Supplementary note: sequential swaps in a three-helix minibinder against a DUF2987 domain-containing protein

The target was a DUF2987 domain-containing protein from Betaproteobacteria, and the binder was a minibinder of 68 residues. Every structure and every outcome below was computed by a predictive model; none has been tested at the bench, so whether any of these designs binds is unknown.

Target sequence: MRISIYSIFWFIGLLSFSPAHAKFELQGTKAVIAQLDQGSEVQIGTVNFQLHSQGKHEFTLELDHTKFTDFFLSMREFKCLAGETEVSCHVPYPYKSPNIVSAEDYAWLEHRLLFMFKRPSEFGAKLWNGIYFKFAIEGDTLVGVPQAVDLNKIGAPPVDLNEPPYPDQDRHDTNIEQRLVKALVIR

Starting design: MSAKEIEELRKELHVLLKKQIKHMKKHGKLSPKLHVQIQEVSDKYPEELRVVTFLDIMKELGPEEDKE

Here is the predicted structure of the unmutated complex.
């Protein structure tokens, strides 16, 4: 008499797969959260997504400057999160660029969230200490993992303003263990 | 703003940033006076050029990473 029980349980199991399609929705206002070393989180802003055209979504990023505690070299644009061993500063993207993303391509949002890091005691900029957060969907959340970039590349206008300057070959591993900002999370 | 005015502001910003780097190396913290001066000059600078100008000046000043 074991066969009929397994048949019912199998059918119920199939009906419960609906949550497995959970994906990040490119709609509405979401928190932008920095996950820091030692397990703390800071909501550093919001991003709003809305449908622009088929498969493409417009985004609007707004950083909460009250969450940043310092300025790199007193420049208002370069707002910083400070930790015990590292300071991580937002680097605003300086050129006209699209505010468009898709489920397969978050590049322009990623370029709005460039950072650079330094030790608290260092003062001069090391433009090769750039950080690019590469987003991937994890359930209903975007998780950006840090990659190393050379900020010299955005020191001059790009030839094509519609071509993101940091493709895969220009992004490299960074020592995540040493980074203050372990991830950016959008949920 | 004219190209000449922008160039004069850039030169002023370069001098102030260099002084602030020197102050940080000597005292371990930013000068409050230079902080105000840098922000006043930066606020006059065309907004769309501020980030690029800062990156360019930092490239000119070079990393102050004391090596040995």
């Amino acid at each position: 008499m074991r066969i009929s029980i397994y048949s019912i349980f199998w059918f119920i199991g199939l009906l419960s797969f609906s949550p497995a399609h959970a994906k990040f929705e490119l709609q509405g206002t979401k928190a932008v959260i920095a996950q820091l070393d030692q397990g703390s989180e800071v909501q550093i802003g919001t991003v709003n997504f809305q449908l622009h055209s088929q498969g493409k979504h417009e985004f609007t990023l707004e950083l909460d400057h009250t969450k940043f505690t310092d300025f790199f070299l007193s420049m208002r644009e370069f707002k910083c999160l400070a930790g015990e061993t590292e300071v991580s500063c937002h680097v605003p993207y300086p050129y006209k660029s699209p505010n468009i993303v898709s489920a397969e391509d978050y590049a322009w949002l990623e370029h709005r969230l460039l950072f650079m890091f330094k030790r608290p005691s260092e003062f001069g900029a090391k433009l090769w200490n750039g950080i690019y957060f590469k987003f991937a969907i994890e359930g209903d959340t975007l998780v950006g993992v840090p990659q190393a970039v050379d900020l010299n590349k955005i020191g001059a206008p790009p030839v094509d303003l519609n071509e993101p300057p940091y493709p895969d070959q220009d992004r490299h591993d960074t020592n995540i263990e040493q980074r203050l900002v372990k991830a950016l999370v959008i949920r | 703003m004219s190209a000449k005015e922008i160039e004069e502001l850039r030169k002023e910003l370069h001098v102030l940033l260099k002084k602030q780097i020197k102050h940080m190396k000597k005292h371990g913290k930013l000068s409050p006076k230079l902080h105000v001066q840098i922000q006043e000059v930066s606020d006059k600078y065309p907004e769309e050029l501020r980030v690029v100008t800062f990156l360019d000046i930092m490239k000119e000043l070079g990393p102050e990473e004391d090596k040995e």

The starting design was modelled as three helices lying against a group of target loops. Helix 1 placed L13 and L17 of the binder near target M75, while Q20, I21 and M24 faced target F123, with Q20 also hydrogen-bonded to target S74. Helix 2 supplied polar contacts: H35 and Q39 bonded to S74, Q39 also reached target R76, and D43 formed a salt bridge with R76. Helix 3 ran across the greasiest part of the site. There R50 paired with target E77, V51 and V52 lay along the target stretch from P92 to Y95, F54 sat among target F72, L73, M75 and F78, L55 touched target I154, and M58 met L73 and A125. Each mutant below was compared with the incumbent, meaning the best-ranked design at that point, and the starting design was the first to hold that place.

The first mutant combined two helix 3 swaps, F54Q and G62A. It was favored by the calculation over the starting design and became the incumbent. F54 had been surrounded by target F72, L73, M75 and F78; Q54 kept only M75 and F78 but added a hydrogen bond to E77. G62 had made no steady contact, and A62 only grazed target A125 and W128. M58 also moved from L73 to M75 and F78. A polar partner for E77 may have offset the lost aromatic contact, but with two swaps made together the gain cannot be assigned to either.

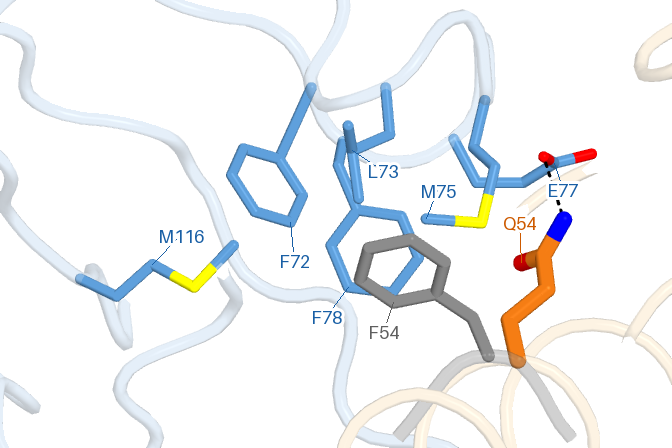
Close-up of F54Q, with the old side chain in gray, the new one in orange and target residues including F72, L73, M75, E77 and F78 in blue. The close-ups each come from a single predicted structure, whose polar contacts are dashed; the description keeps to bonds found in a majority of the models.

The next mutant carried D43M at the end of helix 2 and K59A in helix 3. It ranked lower than the incumbent, which was retained. D43 had held a salt bridge with target R76, although it also sat near the like-charged E77; M43 merely brushed R76. K59 had lain against target N152, a contact that A59 hardly made. The hydrogen bond from Q39 to R76 disappeared as well. Methionine carries no charge to pair with arginine, which is a plausible part of the loss, but the share due to K59A is unknown.

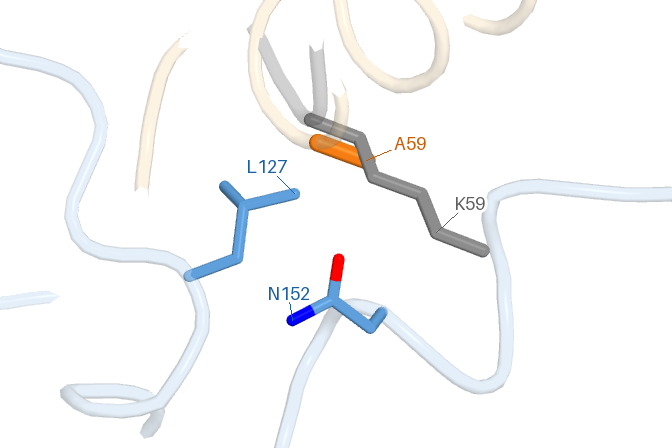
Close-up of K59A, with target residues L127 and N152 drawn.

R50D reversed the charge at the start of helix 3, and the calculation strongly disfavored it; the incumbent stayed in place. R50 had formed a salt bridge with target E77. D50 found a new ionic partner in target R76, yet it also sat close to E77, an acid facing an acid. The hydrogen bond from Q54 to E77 was lost too, while H35 gained contact with target F71 and Q39 a bond to the backbone of S74. The likeliest reason for the large drop is that E77 lost its positive partner and gained a negative neighbor.

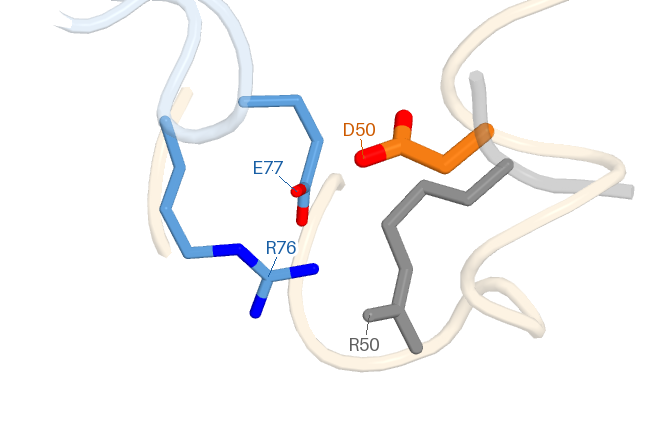
Close-up of R50D, with target residues R76 and E77 drawn.

In the L55F mutant a larger, aromatic side chain replaced leucine in the middle of helix 3. This single swap was predicted to strengthen binding, and the mutant became the incumbent. L55 had touched only F78 and I154 of the target. F55 reached both and added V91, P94, L127 and G155, at the cost of the contact between I21 and F123. Since nothing else was changed, the gain belongs to this swap, and the wider nonpolar contact of the bulkier ring probably accounts for it.

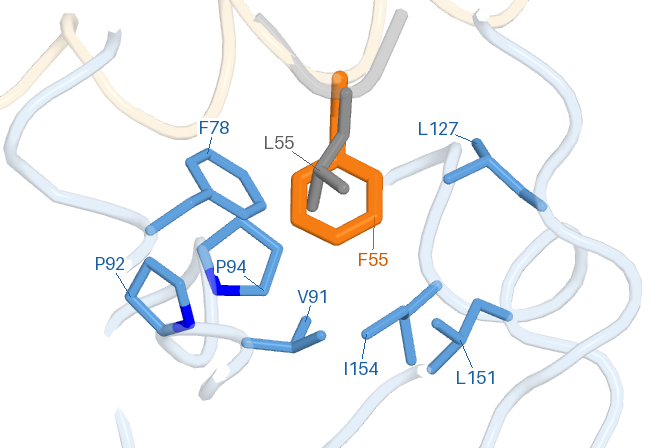
Close-up of L55F, with target residues including F78, V91, P94, L127 and I154 drawn.

Y45L altered the loop between helices 2 and 3. The mutant ranked level with the incumbent, which was kept. Neither Y45 nor L45 made a steady contact with the target, which fits the flat result. The salt bridge between R50 and E77 was missing from this model, however, and the contacts do not show why that loss cost nothing here.

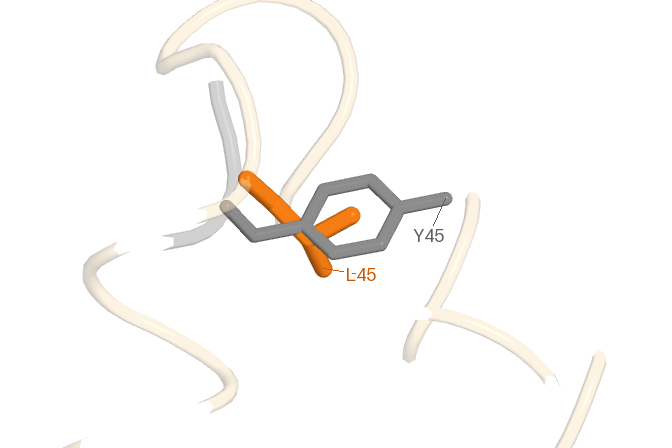
Close-up of Y45L, with no target residue close enough to be drawn.

Another pair of helix 3 swaps, D56N and M58F, came next. The mutant ranked far lower, and the incumbent was untouched. N56 gained a hydrogen bond to the backbone of target G155, which D56 had only skimmed. M58 had touched F72, M75, F78, A125 and L127; F58 kept F72, A125 and L127 but lost M75 and F78. F55 also let go of V91. The stiffer phenylalanine ring may have suited this crowded spot less well than flexible methionine, though the pairing leaves the cause open.

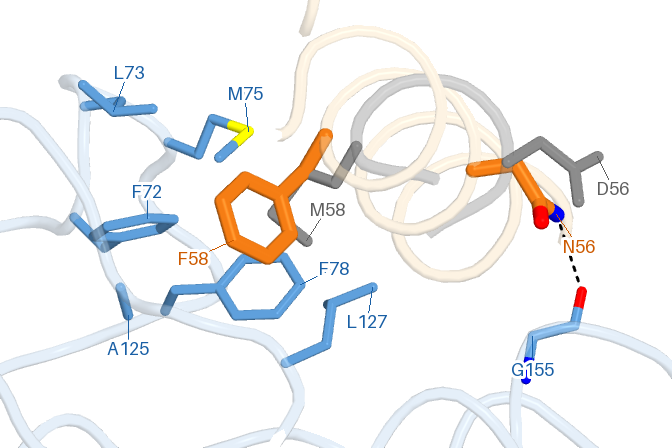
Close-up of M58F and D56N, with target residues including F72, M75, F78, A125, L127 and G155 drawn.

Q20Y in helix 1 and M58V in helix 3 were then made together, and this mutant was predicted to weaken binding relative to the incumbent. Y20 packed against target L73 but gave up the hydrogen bond that Q20 had made to S74. V58 retained only F72 of the five target residues M58 had touched, and F55 lost L127. Valine is shorter than methionine, which is consistent with the thinner contact, but the two swaps were never separated.

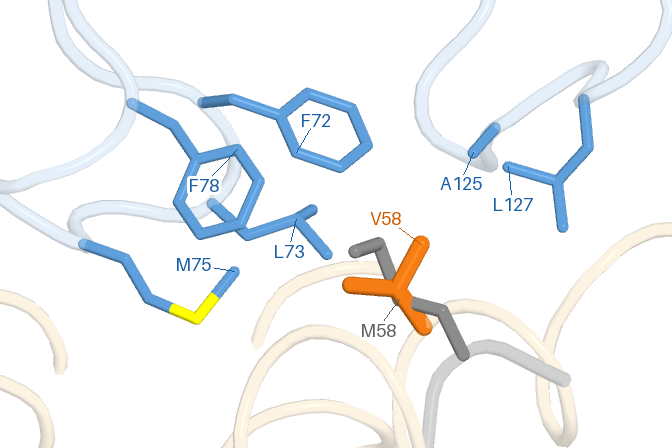
Close-up of M58V, with target residues including F72, M75, F78, A125 and L127 drawn.

D56S changed the helix 3 aspartate on its own. The calculation put it on a par with the incumbent, so no replacement was made. D56 had barely approached target G155, and S56 made no steady contact at all. With so little at stake in the interface, a neutral outcome is unsurprising.

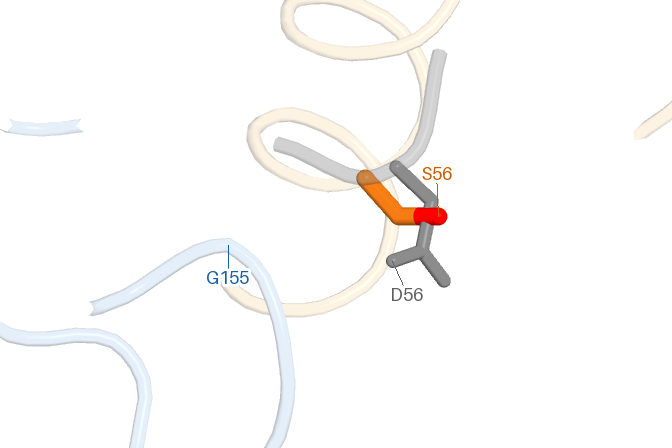
Close-up of D56S, with target residue G155 drawn.

Q54N shortened the helix 3 side chain by one carbon. It was disfavored by a wide margin, and the incumbent held. The listed contacts do not explain this: N54, like Q54, touched M75 and F78 and hydrogen-bonded to E77. Asparagine is generally less at home within a helix than glutamine, which may have contributed, but nothing in the model confirms it.

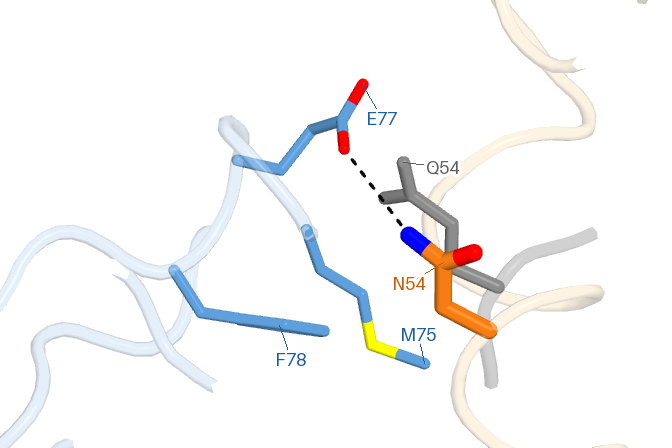
Close-up of Q54N, with target residues M75, E77 and F78 drawn.

R50F returned to the start of helix 3, this time with an aromatic residue in place of arginine. It fell far below the incumbent, which was retained. F50 still lay against target E77, but the salt bridge was gone, and V51 lost its own contact with E77. New contacts elsewhere, from I21 to F123, K59 to N152 and D66 to K126, did not make up the difference. An uncharged ring cannot neutralize an acid, the simplest reading of the result and one that also fits R50D.

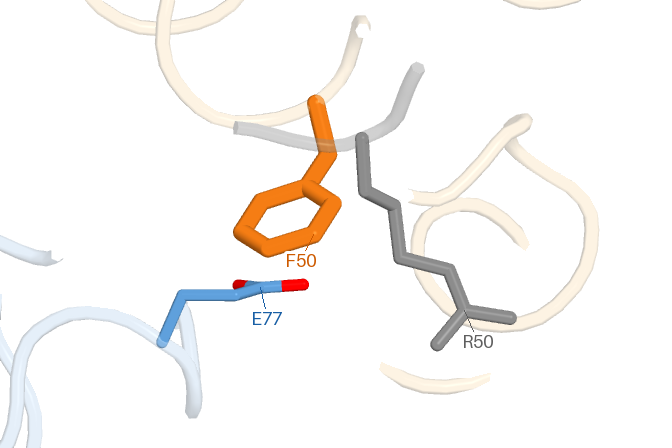
Close-up of R50F, with target residue E77 drawn.

One mutant joined Q39E in helix 2 to A62G in helix 3. It ranked lower than the incumbent. Q39 had bonded to the backbone of S74 and to R76; E39 only grazed both, even though its charge is opposite to that of R76. G62 gave up the contact A62 had made with target K126 and came only loosely near A125. Both positions lost contact, so the decline may reflect either or both.

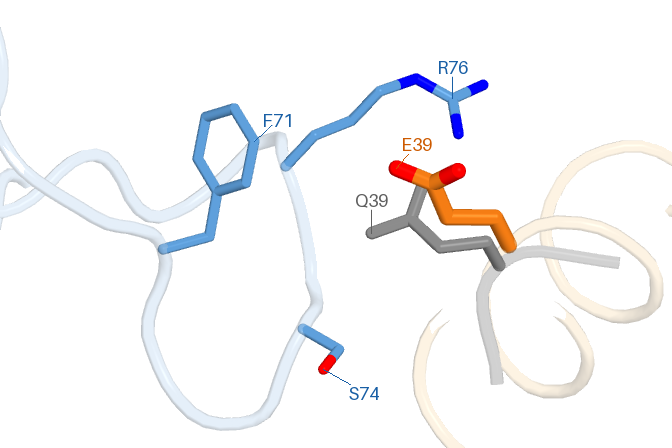
Close-up of Q39E, with target residues F71, S74 and R76 drawn.

Q54F, which restored the original phenylalanine, was paired with P63K near the end of helix 3. The mutant was favored by the calculation and took over as the incumbent. F54 again packed among F72, L73, M75 and F78, in exchange for Q54's hydrogen bond to E77. Neither P63 nor K63 made a steady contact. L13 and S42 gained contact with M75, and M58 shifted from M75 and F78 to L73. The restored aromatic contact is a reasonable explanation, but P63K was not tested alone and could have helped through the helix itself.

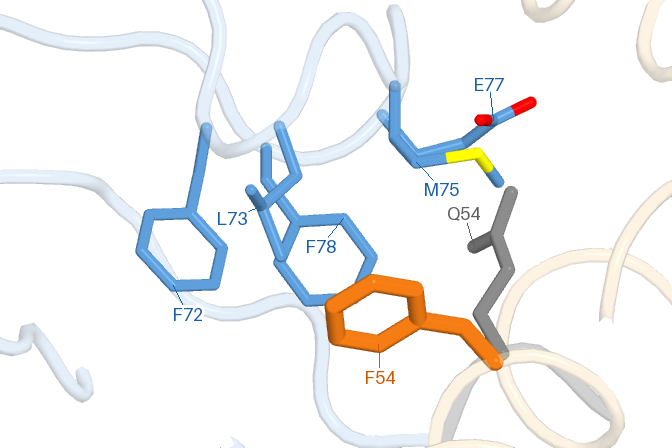
Close-up of Q54F, with target residues F72, L73, M75, E77 and F78 drawn.

E60D and K67L, both on helix 3, were introduced together, and the mutant came out even with the incumbent. Neither position made a steady contact with the target before or after, so there was little at the interface for these swaps to alter.

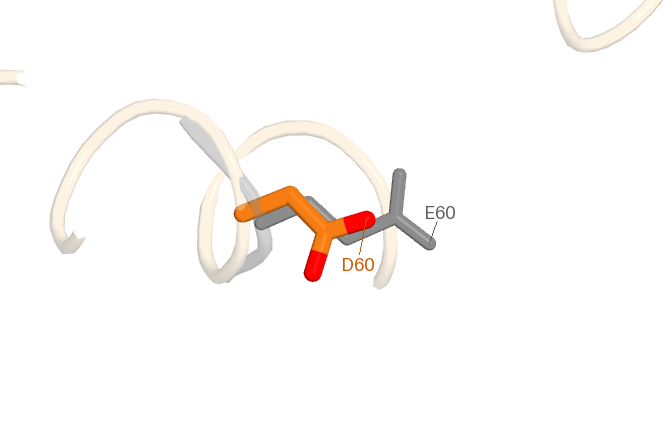
Close-up of E60D, with no target residue close enough to be drawn.

T53I was then combined with E60D, again on helix 3. The ranking was essentially unchanged, and the incumbent stayed. I53 met the target no more than T53 had, and the same held at position 60. Added greasiness gains little where there is no target surface to cover.

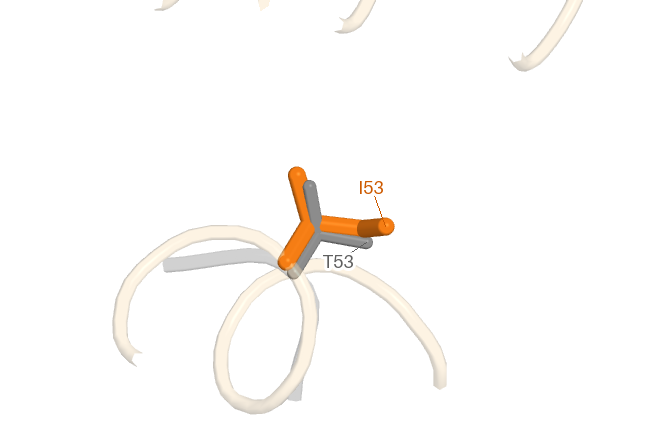
Close-up of T53I, with no target residue close enough to be drawn.

T53I appeared once more, now with K67L. This mutant also matched the incumbent. Both positions remained clear of the target, and although L13 lost its contact with M75, the prediction hardly moved.

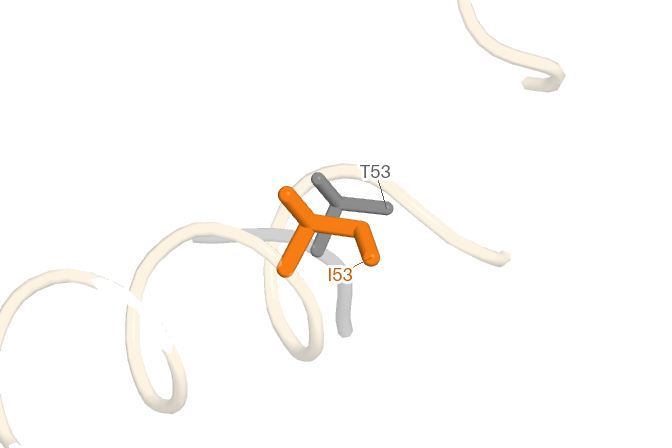
Close-up of T53I in the mutant that also carried K67L, with no target residue close enough to be drawn.

F55Q replaced the helix 3 phenylalanine with a polar side chain. It was predicted to weaken binding, and the incumbent was kept. F55 had packed on F78, V91, P94, L127, I154 and G155; Q55 only brushed part of that group, and L17 lost M75. A polar amide is a poor match for so nonpolar a pocket, a reading that agrees with the earlier gain from L55F.

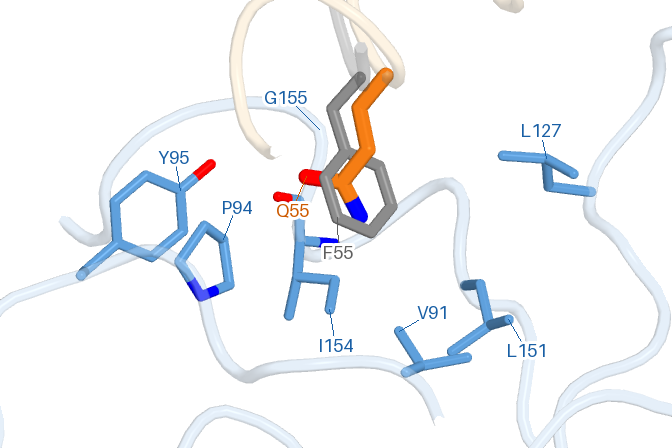
Close-up of F55Q, with target residues including V91, P94, L127, I154 and G155 drawn.

The best design overall was therefore the mutant that carried Q54F and P63K. It differed from the starting design by L55F, G62A and P63K, and ranked far higher.

Final design: MSAKEIEELRKELHVLLKKQIKHMKKHGKLSPKLHVQIQEVSDKYPEELRVVTFFDIMKELAKEEDKE

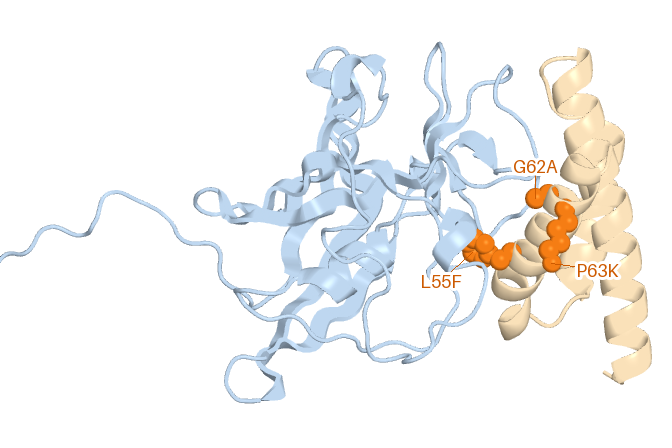
The whole final complex, with the target in pale blue, the binder in pale orange and the side chains that differ from the start as orange spheres.

Taken together, the predictions favor a binder that meets this target with a greasy helix 3 edged by well-placed charge. Position 55 is the clearest case: phenylalanine outranked both leucine and glutamine in single swaps, so a large aromatic suits the pocket around F78, P94, L127 and I154. Position 50 wants arginine opposite E77, since both an acid and an uncharged ring there were heavily disfavored. At position 54, phenylalanine and glutamine each appeared in a favored pair, while asparagine alone was sharply worse. Methionine is the safer choice at 58, although its replacements were tested only alongside other swaps. With the same caution, Q39 and D43 are worth keeping for their contacts with S74 and R76, and alanine is preferable to glycine at 62. Positions 45 and 56 tolerated the single swaps tried, and 53, 60 and 67 tolerated theirs in pairs, so they offer freedom but little expected gain. What to avoid is negative charge beside E77, polar groups in the pocket at 55, and the loss of R76's partners.